Mutation trials on a minibinder against a DUF61 family protein

The target was a DUF61 family protein from Holophagaceae.

Target sequence: MESHKRPPVGPEEAFGRAFILPAKRARFIQFLANPRRRQEVLDRLGHGLPVIPELAREVPGPQDFPLELEKLLRGLGAGDGCHVIAYCLKADGKALPLREALNLVCMSEHGAILCCVPGRLAYYKPESPAPGILLELRPVT

Starting minibinder: YIETEEEKKEKREVKKQFKRDVEKIQAAHAKRVKKAEKKGKSVEEAKAKYNAALDAALYKKHAALQAVEEKHKRLQQ

Every structure and outcome here came from computational prediction, not from an assay.

Trial 1. With the binder mutations Phe18→Leu/Tyr50→Asp/Lys61→Arg/His62→Arg, predicted affinity fell sharply from that of the starting design, the initial reference. Phe18 had rested on target Met107 and His62 on target Phe65, while Tyr50 and Lys61 had only grazed the target. The variant could not be placed reliably, and no single mutation could be blamed.

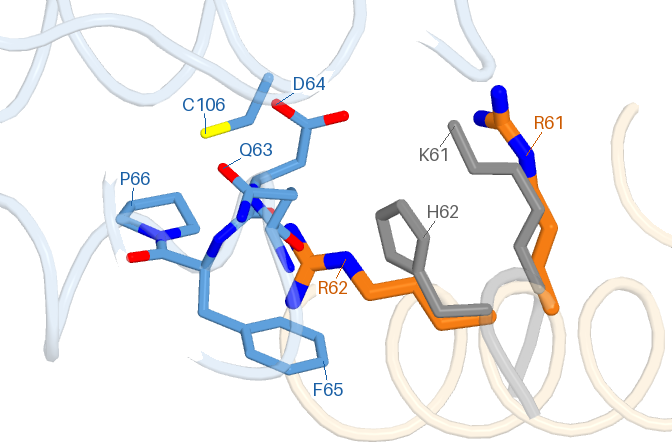
His62→Arg and Lys61→Arg overlaid on the earlier pose near target Asp64, Phe65 and Cys106, with old side chains gray, new ones orange and target residues blue. Only one of the repeated predictions is pictured each time, with dashes for its possible hydrogen bonds; the text goes by what most predictions agree on, which may be fewer bonds.

Trial 2. The predicted binding outcome for Asn51→Met/Leu54→Val/Asp55→Glu/Leu58→Met, against the reference, was a large loss. These binder positions on helix 2 had supplied a hydrogen bond to target Asn103, a salt bridge to target Arg99 and much of the nonpolar packing. No dependable binding mode remained, suggesting that this face was sensitive to side-chain shape.

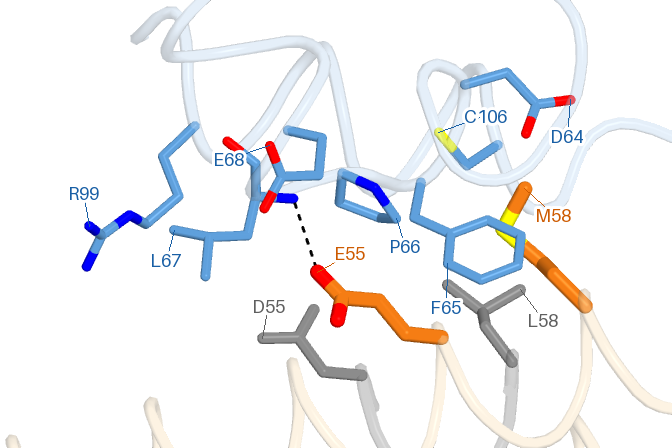
Leu58→Met and Asp55→Glu near target Phe65, Pro66, Arg99 and Cys106.

Trial 3. The modelled interaction between the target and the Asn51→Tyr variant suffered badly. Binder Asn51 had lain against target Arg99 and hydrogen-bonded to target Asn103. With tyrosine the arrangement of the complex became uncertain, probably because a bulky ring could not reproduce the small amide's geometry.

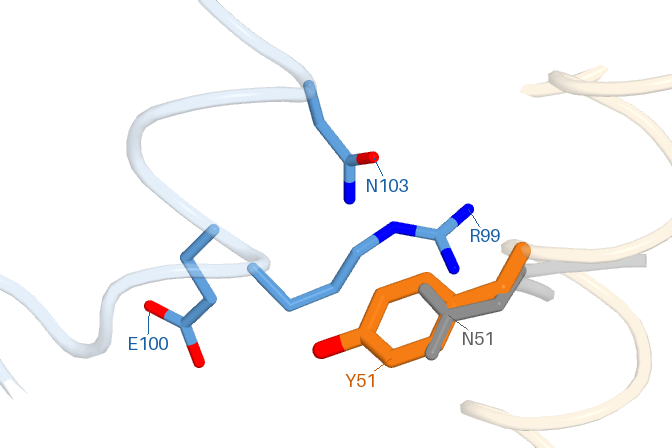
Asn51→Tyr beside target Arg99, Glu100 and Asn103.

Trial 4. On a quick pass, Leu58→Phe seemed to help predicted binding, and the variant became the reference. The phenylalanine kept leucine's contacts with target Phe65, Pro66 and Cys106 and also reached target Met107, although binder Leu54 stopped packing against that methionine. The larger, flat ring probably covered this nonpolar patch more fully.

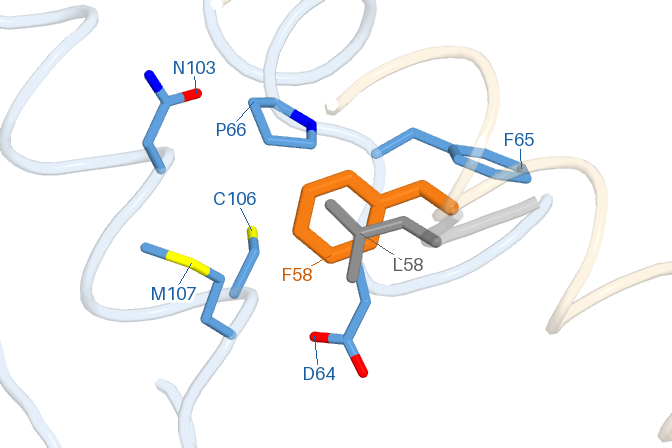
Leu58→Phe among target Phe65, Pro66, Cys106 and Met107.

Trial 5. Introduced into this binder, Phe18→Glu/Asp55→Ala/Lys61→Glu/His62→Lys was a major setback for predicted binding. Binder Asp55 had contacted target Leu67 and paired with target Arg99, while His62 had rested on target Pro62 and Phe65. The variant had no reliable placement. Losing the salt bridge or putting charges beside nonpolar residues could each have contributed.

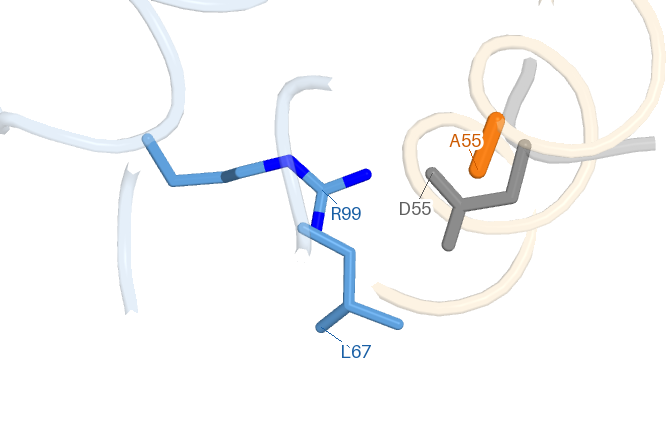
Asp55→Ala overlaid on the earlier pose, with target Leu67 and Arg99.

Trial 6. Applied to the reference, Val14→Ala/Glu23→Lys/Ala56→Lys/Tyr59→Arg favored predicted binding, and all four mutations were carried forward. Binder positions 14, 23 and 56 had no persistent target contact before or after, and Arg59 only brushed target Phe65, where tyrosine had packed. The contacts did not explain the gain. Added positive charge may have suited nearby acidic target residues, but no mutation was tested alone.

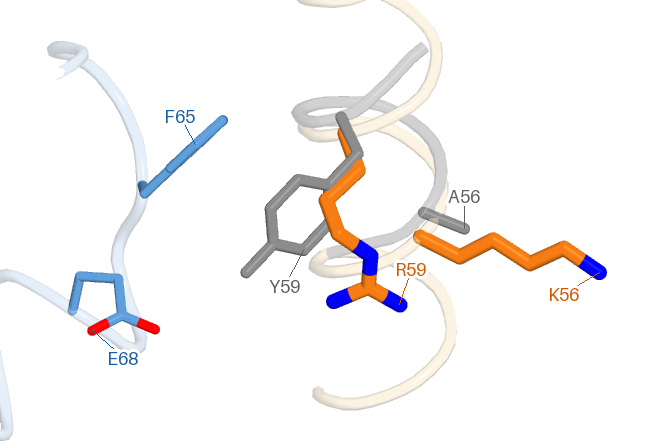
Tyr59→Arg and Ala56→Lys, with target Phe65 and Glu68.

Trial 7. With Phe18→Met/Leu54→Ile/Asp55→Pro/His62→Tyr, the binder's computed affinity fell steeply. All four original residues had touched the target, with Asp55 forming the salt bridge to target Arg99, and the variant gave no trustworthy complex. Proline removed that charge and may have distorted helix 2, though its effect could not be separated from the others.

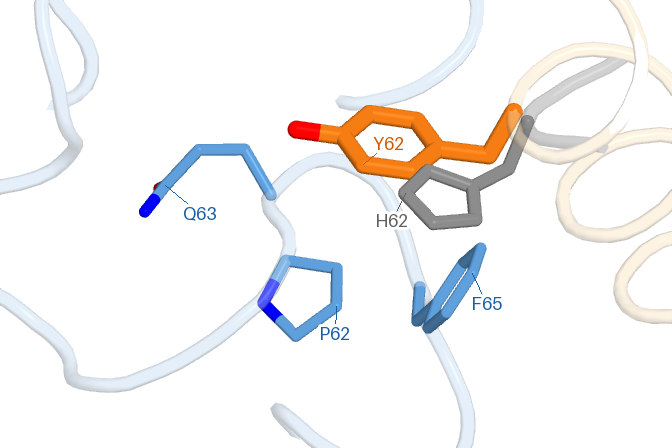
His62→Tyr overlaid on the earlier pose near target Pro62, Gln63 and Phe65.

Trial 8. For Leu54→Ile alone, the predicted outcome against the reference was a heavy loss. Leucine had packed against target Asn103, whereas isoleucine only skimmed target Pro66, Arg99, Asn103 and Met107. A new salt bridge from binder Lys19 to target Glu109 did not compensate. Since the two side chains are isomers, branching next to the backbone probably spoiled the fit.

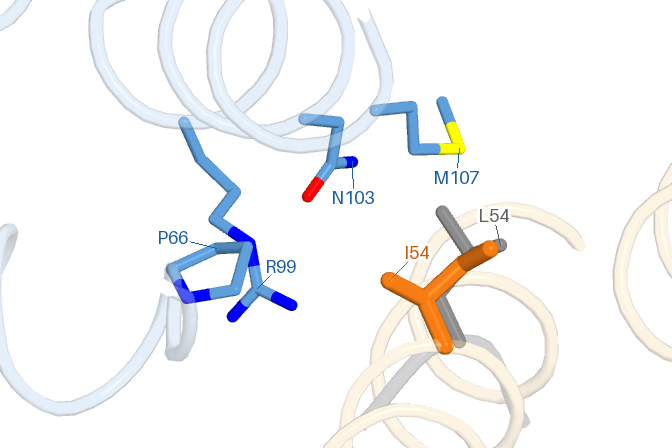
Leu54→Ile among target Pro66, Arg99, Asn103 and Met107.

Trial 9. The computed interaction between the target and the Phe58→Gln variant suffered severely. The binder's ring had covered target Phe65, Pro66, Cys106 and Met107, and without it no convincing binding mode emerged. A flexible polar amide was presumably a poor partner for this hydrophobic surface.

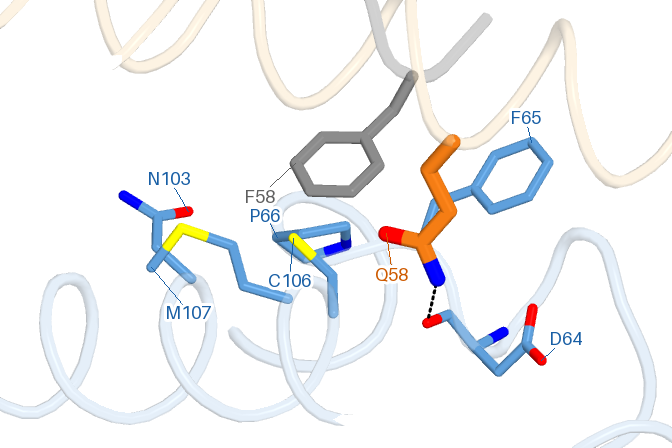
Phe58→Gln near target Phe65, Pro66, Cys106 and Met107.

Trial 10. A quick look at Asn51→Thr showed it hurting predicted binding greatly. Threonine packed against target Leu67 and Arg99 but lacked asparagine's hydrogen bond to target Asn103 and its backbone hydrogen bond with Arg99. Binder Asp55 also lost its salt bridge to that arginine. Binder Leu54 regained target Met107, but packing apparently could not replace the polar network.

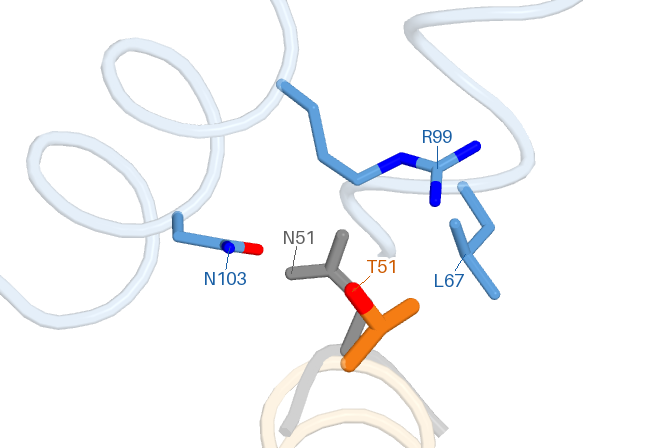
Asn51→Thr beside target Leu67, Arg99 and Asn103.

Trial 11. Introduced into this binder, Glu69→Lys was an improvement for predicted binding and gave the new reference. Neither side chain made lasting contact with the target. Elsewhere, binder Lys15 gained packing against target Glu109, and binder Leu54 against target Met107. The benefit was probably indirect, perhaps through overall charge or a small shift in how the helices sat.

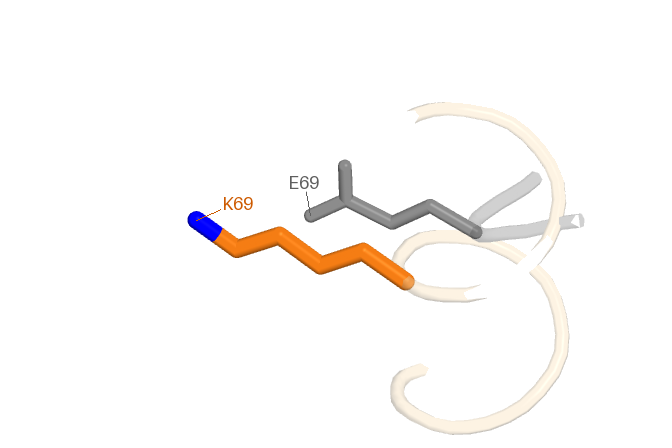
Glu69→Lys, with no target residue near enough to be drawn.

Trial 12. Applied to the reference, His62→Val strongly disfavored modelled binding. Valine still met target Pro62 and Phe65, but binder Lys15 lost its packing and salt bridge with target Glu109, and binder Leu54 came away from target Met107. The shorter, branched side chain may have kept its local contacts by shifting the rest of the binder.

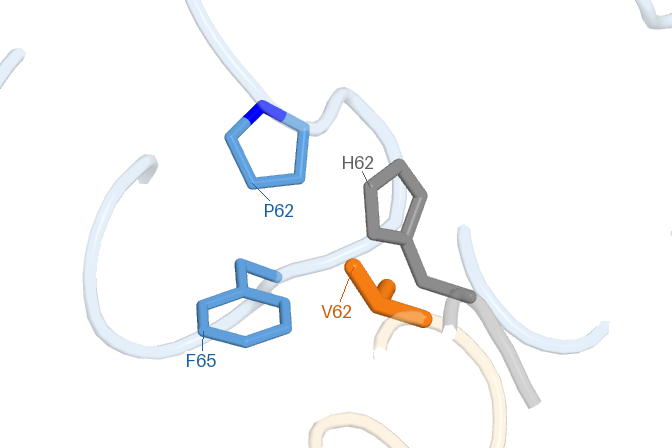
His62→Val beside target Pro62 and Phe65.

Trial 13. With Leu54→Ile, now tried in the reference carrying Lys69, predicted affinity again fell sharply. Leucine's packing against target Asn103 and Met107 gave way to glancing contacts, and binder Lys15 lost its hold on target Glu109. The same result in a second background supported a need for leucine's particular shape.

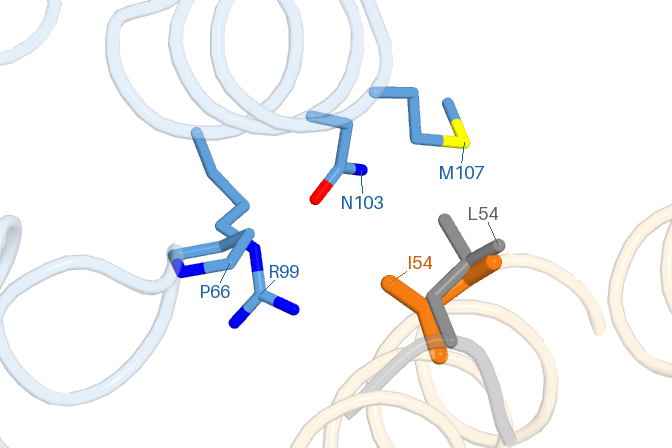
Leu54→Ile with target Pro66, Arg99, Asn103 and Met107.

Trial 14. The computed outcome for Lys15→Ala, relative to the reference, was a large loss. This lysine on helix 1 had lain against target Glu109 and formed a salt bridge with it. Alanine made no stable contact, and binder Phe18 also lost its packing against target Met107. The charge pair likely helped hold helix 1 in place.

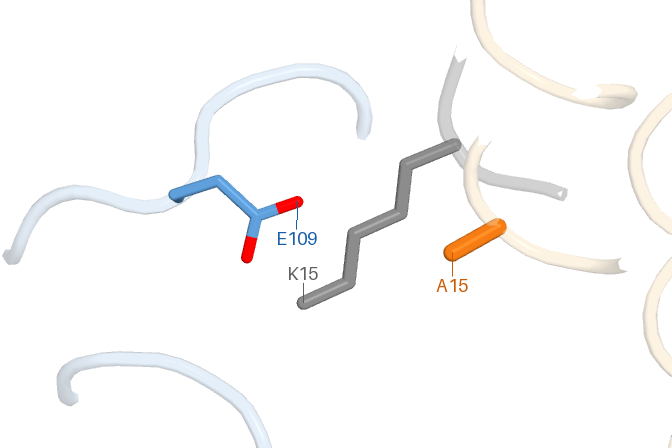
Lys15→Ala near target Glu109.

Trial 15. On a quick pass, Phe58→Trp hurt predicted binding badly. Tryptophan retained target Phe65, Pro66 and Cys106 but not Met107. The salt bridges from binder Lys15 to target Glu109 and from binder Lys61 to target Asp64 also disappeared. The double ring was probably too large for a patch that had accommodated leucine and preferred phenylalanine.

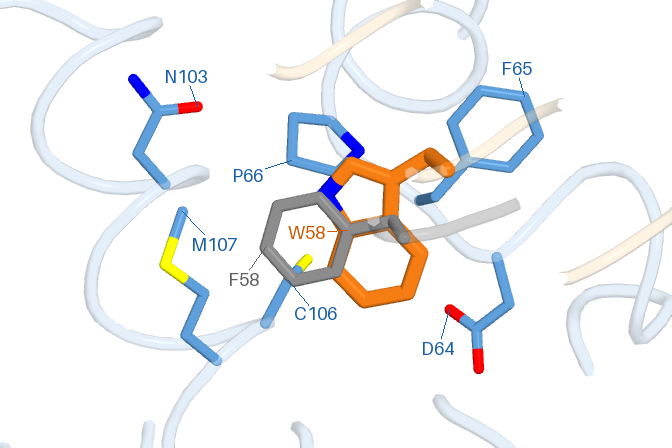
Phe58→Trp among target Asp64, Phe65, Pro66, Cys106 and Met107.

Trial 16. Introduced into this binder, Leu54→Tyr was a severe setback for expected binding. Leucine had fitted against target Asn103 and Met107, whereas the tyrosine variant could not be positioned with any certainty. Together with the isoleucine results, this suggested a tight site that tolerated neither extra bulk nor altered branching.

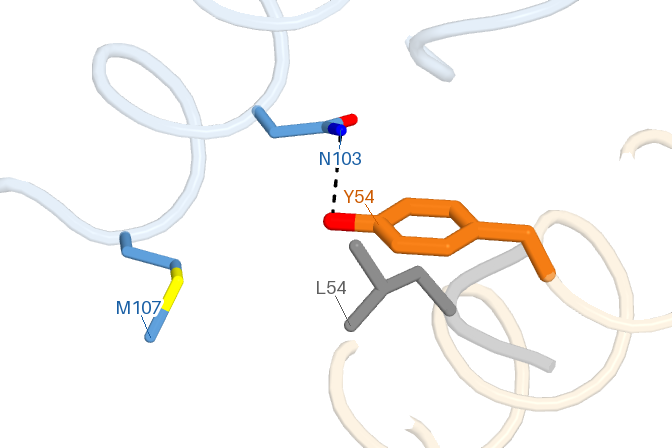
Leu54→Tyr beside target Asn103 and Met107.

Trial 17. Applied to the reference, Val22→Gly heavily disfavored predicted binding. Valine had pressed against target Met107, which glycine scarcely reached, and the salt bridges from binder Lys15 and Lys61 to target Glu109 and Asp64 were lost. Removing the side chain probably left a gap, and glycine may also have loosened helix 1.

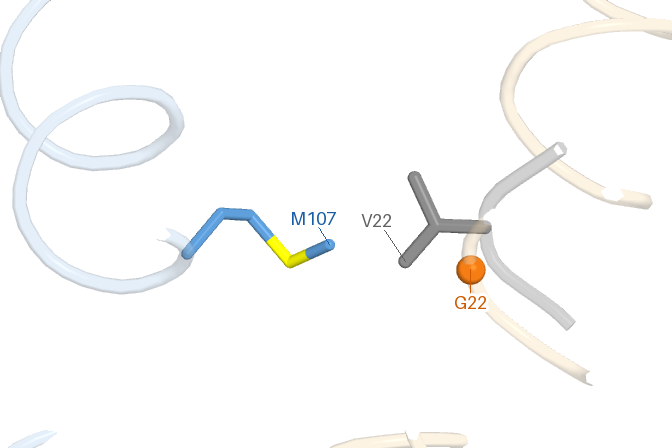
Val22→Gly near target Met107.

The best design overall was the reference from trial 11, carrying Val14→Ala/Glu23→Lys/Ala56→Lys/Leu58→Phe/Tyr59→Arg/Glu69→Lys. It was predicted to bind far better than the starting design, with a confidently modelled interface.

Final sequence: YIETEEEKKEKREAKKQFKRDVKKIQAAHAKRVKKAEKKGKSVEEAKAKYNAALDKAFRKKHAALQAVKEKHKRLQQ

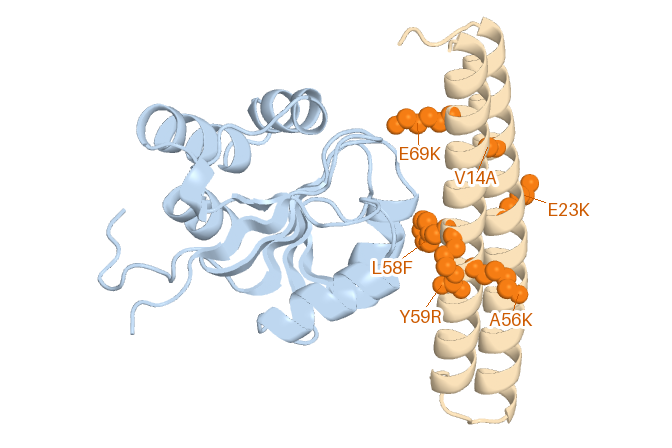
The whole final complex, with the target pale blue, the binder pale orange and side chains that differ from the start as orange spheres.

The predictions favored a closely fitted nonpolar center. At binder position 58, phenylalanine was the best residue tried, spanning target Phe65, Pro66, Cys106 and Met107. Binder Leu54 fitted against target Asn103 and Met107, and binder Phe18 and Val22 covered the same methionine from helix 1. Binder His62 rested on target Pro62 and Phe65, with binder Arg59 also against Phe65 in the final model.

Around that center, they favored matched polar partners: a small amide at binder position 51 for target Arg99 and Asn103, an acid at 55 for target Arg99, and lysines at 15 and 61 for target Glu109 and Asp64. The case for binder Phe18, Asp55 and Lys61 was less direct, since they were mutated only in groups. Added positive charge outside the main contacts accompanied two gains, although its role remained an inference.

The changes to avoid in the binder, according to the predictions, were isoleucine or tyrosine at 54, glutamine or tryptophan at 58, threonine or tyrosine at 51, valine at 62, and cutting back the side chains at 15 or 22.